Designing an antibody against a DUF3892 protein

A phenylalanine on a loop marks this site on a DUF3892 domain-containing protein from a Betaproteobacteria bacterium. Beside it lie two glutamates, a short helix and several strands. All structures and outcomes here are computed, and none has been tested experimentally.

Target sequence: MSARRIKAVRTRRLKGNEEVTHLGEGPGSGYRWLSVREVIRAIEAGERFYIEAGSESLLLSVQKASDGRKSLAVGFEPSAELLLTLPRDPG

Starting antibody Fv: VH: EVQLVESGGGLVQPGGSLRLSCAASGFTSGISYFHWVRQSPGKGLEWVARILLLSSSTRYADSVKGRFTISADTSKNTAYLQMNSLRAEDTAIYYCSRVELSMLHLRMYWGQGTLVTVSS VL: DIQMTQSPILLSASVGDRVTITCRASQDITIFLAWYQQRTNGSPRLLIYSASTLYSGVPSRFSGSRSGTDFTLTISSLQPEDEADYYCQQYNSYPLTFGAGTKVEIK

Structure prediction before any mutation:
Amino acid sequence: MSARRIKAVRTRRLKGNEEVTHLGEGPGSGYRWLSVREVIRAIEAGERFYIEAGSESLLLSVQKASDGRKSLAVGFEPSAELLLTLPRDPG
Amino acid sequence: EVQLVESGGGLVQPGGSLRLSCAASGFTSGISYFHWVRQSPGKGLEWVARILLLSSSTRYADSVKGRFTISADTSKNTAYLQMNSLRAEDTAIYYCSRVELSMLHLRMYWGQGTLVTVSS
Amino acid sequence: DIQMTQSPILLSASVGDRVTITCRASQDITIFLAWYQQRTNGSPRLLIYSASTLYSGVPSRFSGSRSGTDFTLTISSLQPEDEADYYCQQYNSYPLTFGAGTKVEIK
């Protein structure tokens, strides 16, 4: 499977911070929603995801916190902060 | 080719303030960051702060949180480090680094550094 | 914070030697590890990122590898211009942290 584009995010506030909970993908005009955990599992299974930020395409990767918890990173940014540049789902 | 020039270093008493500048020249592209990294004989290289230009998001080392503020003026292609409540342990050469990310490339540029001395 | 333990502190070698420098992360950082060179009176210069990716313009005698939380920078044939300090740096998580450095001297 070629690289899959993430076009939007769903977020929640946790302790005053905005955190990504779901990633919206699709080859066309609609979105298929995946949880962060589903995207992590897909990346670990060899699938590639990317976003467009500014004029650049950047790959998603999986990073690991000190407690062993997995999270998403984008490009060479050690966090999911670049995902927060994407449109939010108003629902 | 991108070139970075730091300025604003000098001698200052404890409790004082300085503002460092990092002027970038040349064509830049991609998702851009400015970082400040300092170097001292006792502590080696220490990351201080960075700003992600696309969102203005900032991150700081614990040792400088609340005292230092990184900012950028994209129209001047310049980053700043406002350093307040300076302490002797802040004495270091301060380097500016610019990182540019694209799908296929990472590009990294460094200035020559500017010396900050905090001494009574 | 992630601590980066670098060894050796000092390495003395001859031109043409194969040299290795190691760096151990205090926790799993996957591949988010960079290596820098700093010559006397110079600024840091990126050599390797993503543990093993050679930065553009860096000579191919430099290489990086990873085994778990252990990372290695190798210079396959030491040249006079390689006399410098070398630092590893993790960028898996903030705060970004450096190793203490390895000074490489030419005999």
């Amino acid at each position: 499977m070629s690289a899959r584009r993430i076009k939007a995010v769903r977020t929640r506030r946790l302790k005053g911070n905005e955190e990504v909970t779901h990633l919206g993908e699709g080859p066309g005009s609609g979105y298929r929603w995946l949880s962060v955990r589903e995207v992590i599992r897909a990346i670990e299974a060899g699938e590639r995801f990317y976003i467009e930020a500014g004029s650049e395409s950047l790959l998603l990767s999986v990073q690991k916190a000190s407690d062993g918890r997995k999270s998403l990173a984008v490009g060479f940014e050690p966090s999911a902060e670049l995902l927060l540049t994407l449109p939010r789902d108003p629902g | 080719e991108v070139q970075l020039v730091e300025s604003g270093g000098g001698l200052v008493q404890p409790g004082g303030s300085l503002r460092l500048s990092c002027a970038a020249s040349g064509f830049t592209s991609g998702i851009s960051y400015f970082h400040w990294v300092r170097q001292s004989p006792g502590k080696g290289l220490e990351w201080v702060a960075r700003i992600l230009l696309l969102s203005s998001s900032t991150r700081y080392a614990d040792s400088v949180k609340g005292r230092f503020t990184i900012s950028a003026d994209t129209s001047k292609n310049t980053a700043y480090l406002q350093m307040n409540s300076l302490r002797a342990e802040d004495t270091a050469i301060y380097y500016c680094s610019r990182v540019e990310l694209s799908m296929l490339h990472l590009r990294m540029y460094w200035g020559q550094g500017t010396l900050v001395t905090v001494s009574s | 914070d992630i601590q980066m333990t670098q060894s050796p502190i000092l390495l003395s070698a001859s031109v043409g030697d194969r040299v290795t420098i190691t760096c151990r992360a205090s926790q799993d950082i996957t591949i988010f590890l960079a290596w820098y060179q700093q010559r006397t009176n110079g600024s840091p210069r990126l050599l390797i990122y993503s543990a093993s990716t050679l930065y553009s313009g860096v000579p191919s005698r430099f290489s990086g590898s990873r085994s778990g939380t252990d990372f290695t920078l190798t210079i396959s044939s030491l040249q006079p211009e390689d006399e410098a300090d070398y630092y590893c740096q993790q960028y898996n998580s903030y705060p970004l942290t450096f190793g203490a450095g390895t000074k490489v001297e030419i005999k």

HC and LC denote the antibody's heavy and light chains, each numbered sequentially. Every variant is compared with the baseline, the best design so far.

What happens with HC I31V and M103F? HC I31 rests on target A53 and E56, while HC M103 lies against target S57 and makes backbone hydrogen bonds. The variant ranks higher and becomes the baseline. The valine also reaches target L58 and L82, and the phenylalanine adds target L59. Better hydrophobic packing probably helps, though the substitutions cannot be credited separately.

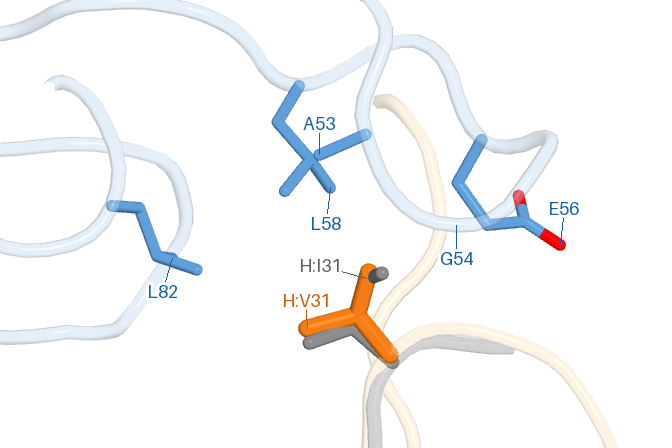
HC I31V near target A53, E56, L58 and L82, with the old side chain gray, the new one orange and the target blue. Only one of the repeated predictions is pictured each time, with dashes for its possible hydrogen bonds; the description keeps to bonds found in a majority of the models.

How do HC V31F and F103M fare at these same positions, which touch target A53, E56, L58 and L82, and target S57 and L59, respectively? Predicted affinity falls. The methionine keeps the same partners, and HC F31 adds target I51 and E52, but HC Y33 stops packing on target E77. The large ring may displace its neighbors.

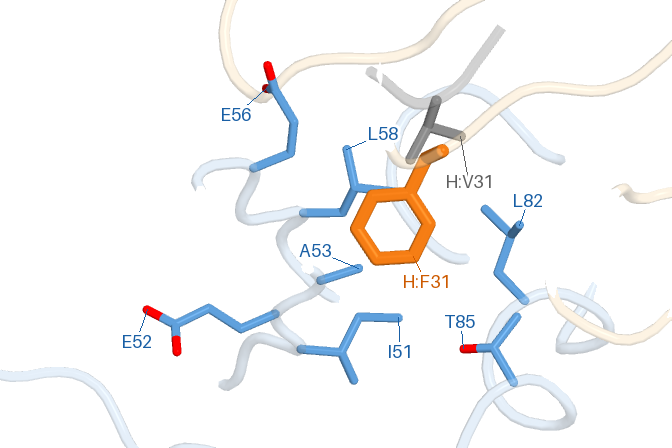
HC V31F with target I51, E52, A53, E56, L58 and L82.

What about HC L52D with LC F32L, where the old residues touch target L82 and Q63, respectively? The pair is predicted to be deleterious. The leucine still meets target Q63, but the aspartate gives up target L82 and sits near target E81. Repulsion between these acids is a likely cause.

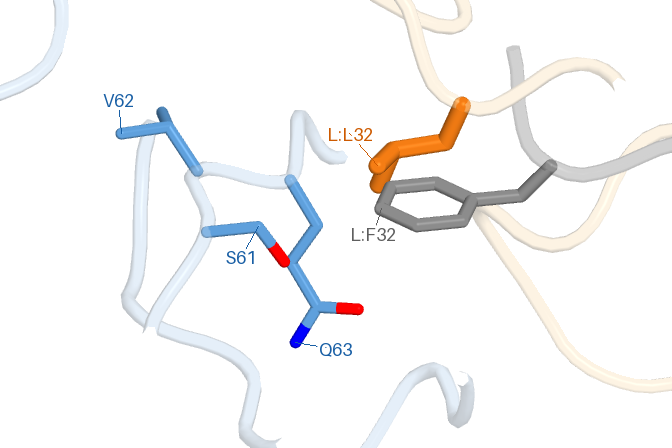
LC F32L beside target S61, V62 and Q63.

What does LC N92H do to a position that hydrogen-bonds to the backbone of target K64? It brings a predicted loss. The histidine only grazes target Q63 and P78, and LC D28 loses both its salt bridge and its packing with target K64. Letting go of that lysine so completely may explain the result.

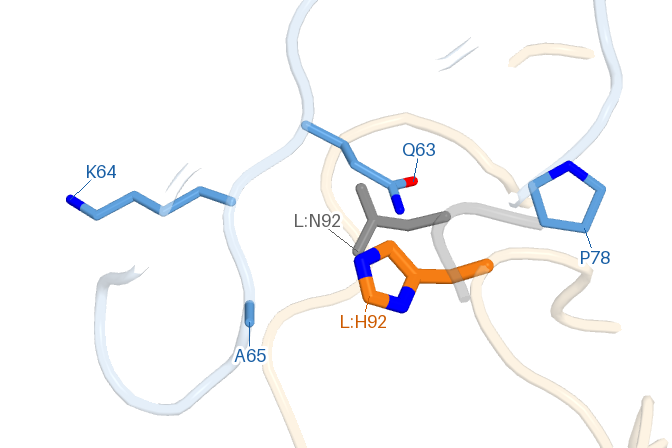
LC N92H among target Q63, K64, A65 and P78.

HC L54 covers target A53 and T85, and HC S57 hydrogen-bonds to target E81, so what follows from HC L54S and S57K? The variant is predicted to bind far worse. The serine hardly reaches the target, and the lysine lies against target E81 without a salt bridge. Lost packing and the lost hydrogen bond could both contribute.

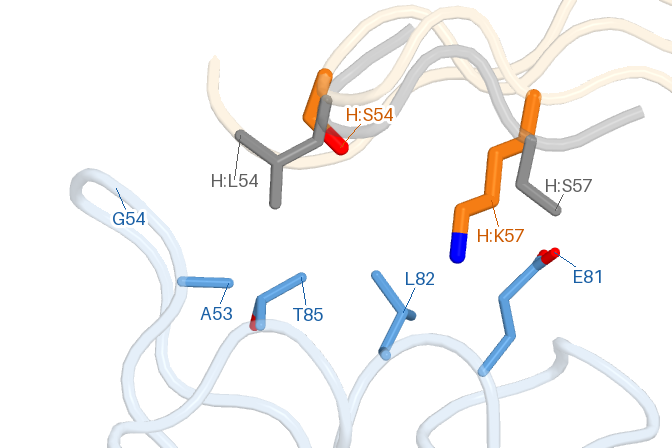
HC L54S and S57K with target A53, E81, L82 and T85.

How does LC D28W affect a position that forms a salt bridge with target K64? It is predicted to be neutral, and the baseline stays. The tryptophan still packs on the lysine, and LC Q27 regains target S66, perhaps offsetting the loss of the bridge and of LC N92's hydrogen bond.

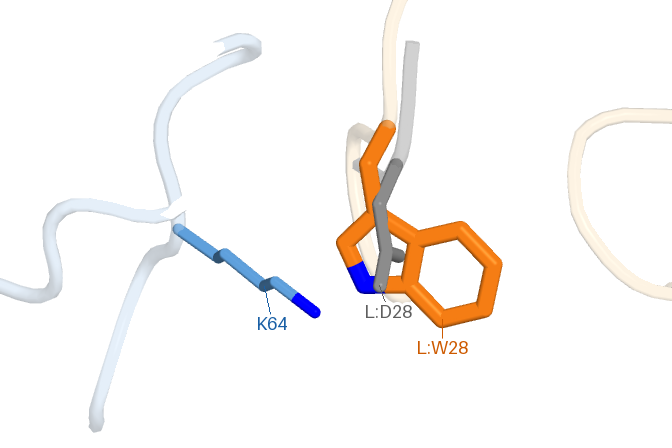
LC D28W beside target K64.

What comes of HC S55I and LC F32R, when the serine has no lasting contact and the phenylalanine leans on target Q63? Predicted affinity rises, and both substitutions are kept. The isoleucine lies against target E81 and T85, while the arginine hydrogen-bonds to target S61. Covering the helix or adding a polar link to the strand could each be responsible.

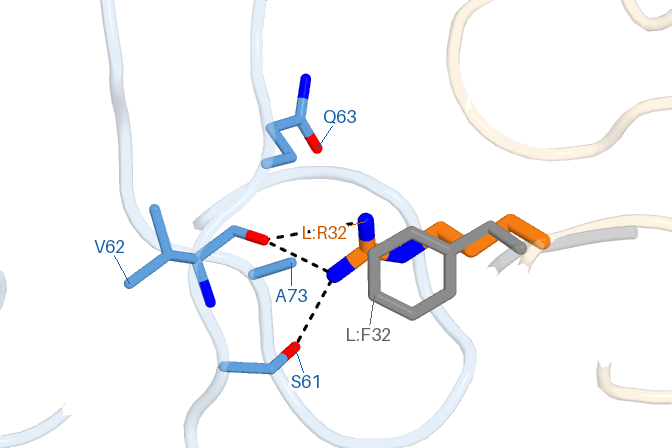
LC F32R with target S61, V62, Q63 and A73.

And HC S102N with LC Y94S? HC S102 only brushes the target, whereas LC Y94 hydrogen-bonds to target E77 and packs on it and P78. The result is a large predicted loss. The asparagine remains marginal and the new serine barely reaches target P78, so removing the tyrosine's ring and well-placed hydroxyl is the likelier cause.

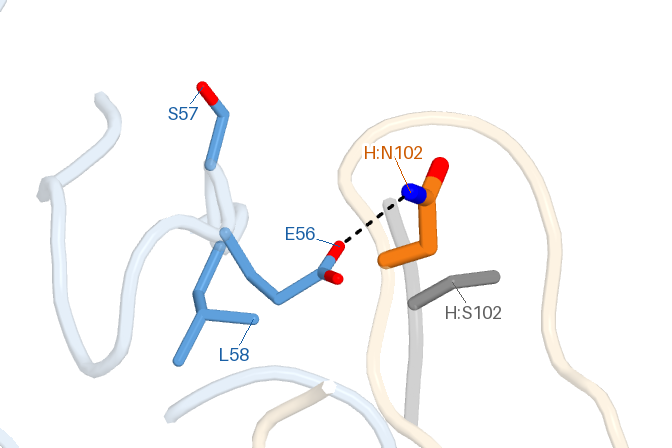
HC S102N near target E56, S57 and L58.

HC L54 sits on target A53 and T85, and HC F103 on target S57 and L59, so where do HC L54M and F103Y lead? The ranking is essentially unchanged, and neither is kept. Both retain their partners, with the methionine adding target G54 and the tyrosine a hydrogen bond to target R48. Similar bulk seems to serve about equally well.

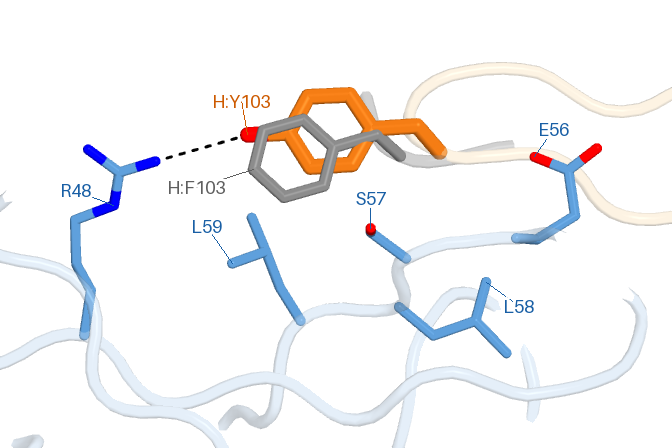
HC F103Y with target R48, S57 and L59.

What is the effect of LC T30Q, where the threonine makes no steady contact? It gives a predicted gain and joins the baseline. The glutamine packs on target K64 and hydrogen-bonds to the backbone of target V62 and K64. Its longer side chain apparently brings an amide within reach of the strand.

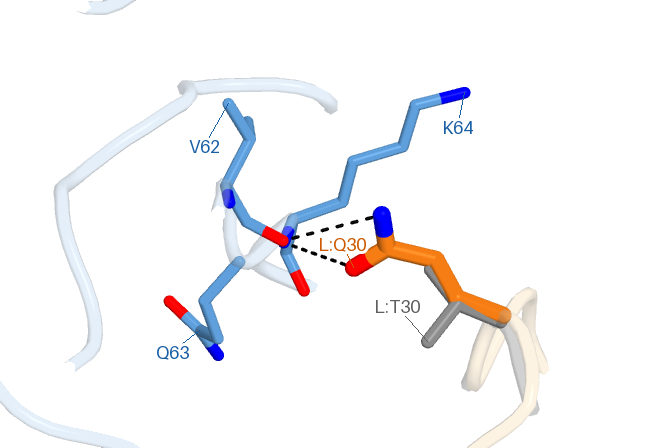
LC T30Q beside target V62, Q63 and K64.

What if LC Y91R accompanies LC N92H? The tyrosine now just skims target F76 and P78, and the asparagine hydrogen-bonds to target Q63 and K64. The variant ranks level and is set aside. The arginine barely touches the target, but this time the histidine keeps both bonds, possibly because LC Q30 and R32 now steady this region.

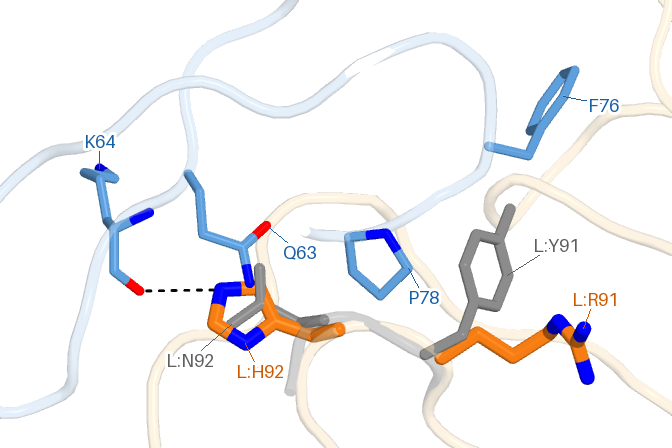
LC N92H and Y91R with target Q63, K64, F76 and P78.

How do HC V31I and F103Y behave together? The valine touches target A53, E56, L58 and L82, and the phenylalanine target S57 and L59. This variant ranks lower. The isoleucine loses target E56 and L58, and the tyrosine loses target L59. Since HC Y103 was tolerated earlier, a poorer fit of the isoleucine is the main suspect.

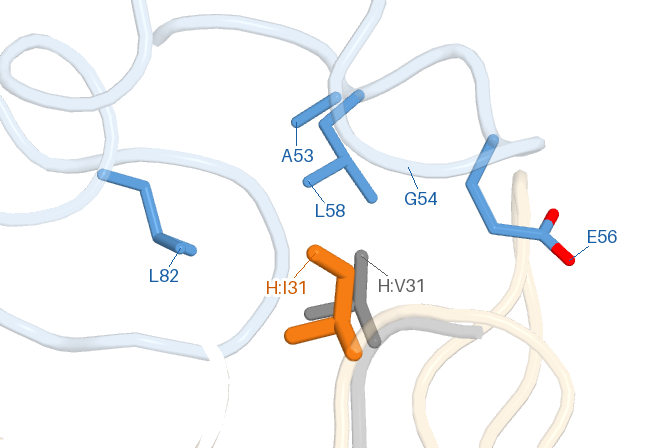
HC V31I near target A53, E56, L58 and L82.

What does LC Y91F change, given the tyrosine's faint contact with target F76 and P78? Predicted affinity holds steady, as does the baseline. The new ring packs on target F76, and the hydroxyl appears dispensable.

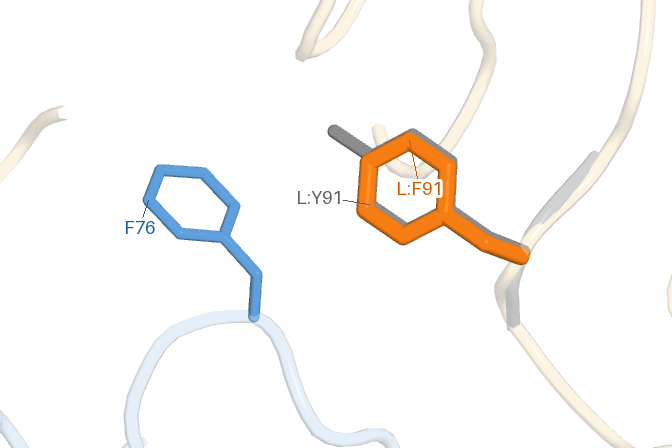
LC Y91F beside target F76.

What about HC E100D and H105Y, where the glutamate has no stable partner and the histidine grazes target F76? They are predicted to be neutral and are not adopted. Their contacts remain just as sparse, which probably explains the indifference.

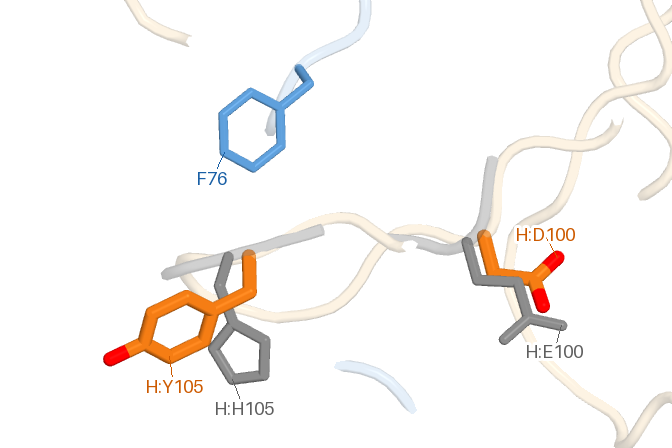
HC H105Y and E100D with target F76.

How does LC Y91R fare alone, replacing a ring at the fringe of target F76 and P78? There is no clear predicted change, so the tyrosine stays. The arginine only brushes target P78, suggesting that this position contributes little.

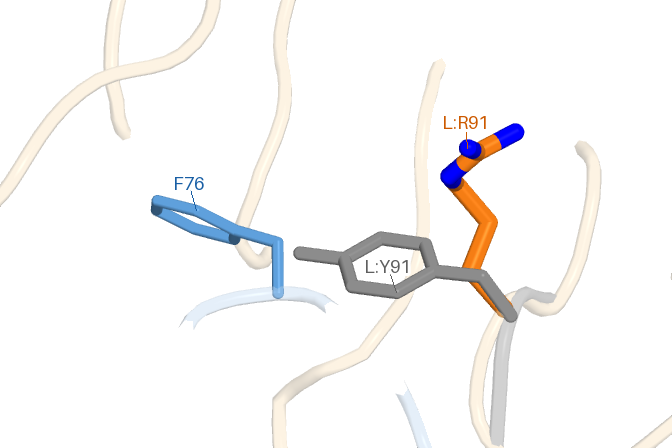
LC Y91R near target F76.

And when HC H105Y is paired with LC Y91R, both at positions that skim target F76? The variant ranks about the same and is not retained. Neither new side chain gains a firm contact, consistent with both being peripheral.

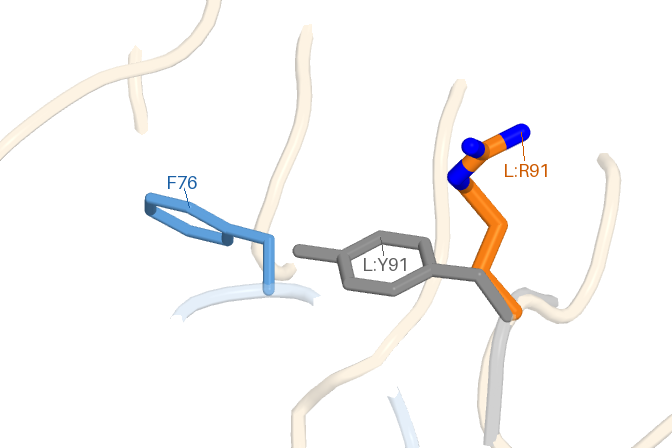
LC Y91R shown with target F76.

What results from HC G30L and F103M, with the glycine barely meeting target G54 and the phenylalanine lying on target S57 and L59? The pair is predicted to bind about as well, leaving the baseline in place. The leucine finds no partner, while the methionine keeps both contacts and adds target Y50. An aromatic ring seems unnecessary here.

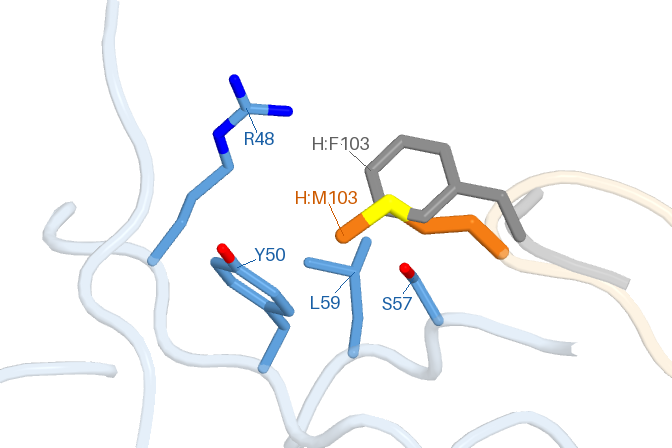
HC F103M with target R48, Y50, S57 and L59.

The best design carries HC I31V, S55I and M103F with LC T30Q and F32R. It ranks far higher than the start, and its interface is predicted with confidence.

Final sequence: VH: EVQLVESGGGLVQPGGSLRLSCAASGFTSGVSYFHWVRQSPGKGLEWVARILLLISSTRYADSVKGRFTISADTSKNTAYLQMNSLRAEDTAIYYCSRVELSFLHLRMYWGQGTLVTVSS VL: DIQMTQSPILLSASVGDRVTITCRASQDIQIRLAWYQQRTNGSPRLLIYSASTLYSGVPSRFSGSRSGTDFTLTISSLQPEDEADYYCQQYNSYPLTFGAGTKVEIK

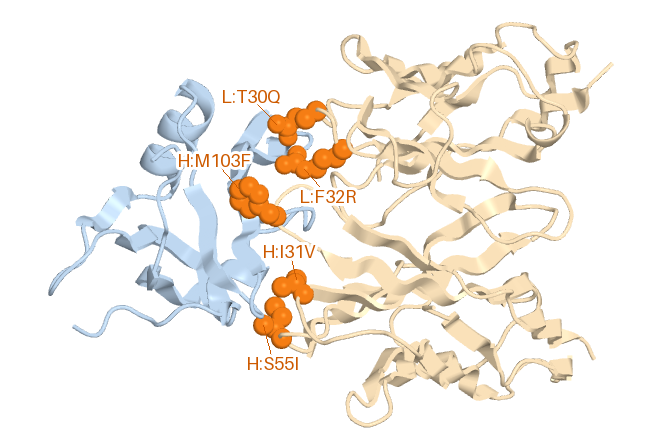
The final complex, with the target pale blue, the binder pale orange and side chains that differ from the start as orange spheres.

The predictions favor hydrophobic side chains of suitable size on the heavy chain: a small valine at HC 31 against target A53, L58 and L82, leucine at HC 52, and leucine or methionine at HC 54. Isoleucine at HC 55 belongs to an improved pair, and HC 103 accepts phenylalanine, tyrosine or methionine. HC L101, HC L106 and LC Y49 cover target F76, though none was varied.

Elsewhere the models favor polar partners. Target E77 and E81 take salt bridges from HC R50 and R59 and hydrogen bonds from HC Y33, HC S57 and LC Y94. The strand from target S61 to K64 suits hydrogen-bonding side chains, most clearly LC Q30, alongside LC R32 and N92. The predictions argue against extra bulk at HC 31, an acid near target E81, shrinking HC L54 or LC Y94 to serine, and losing hold of target K64, although most of these warnings come from paired substitutions.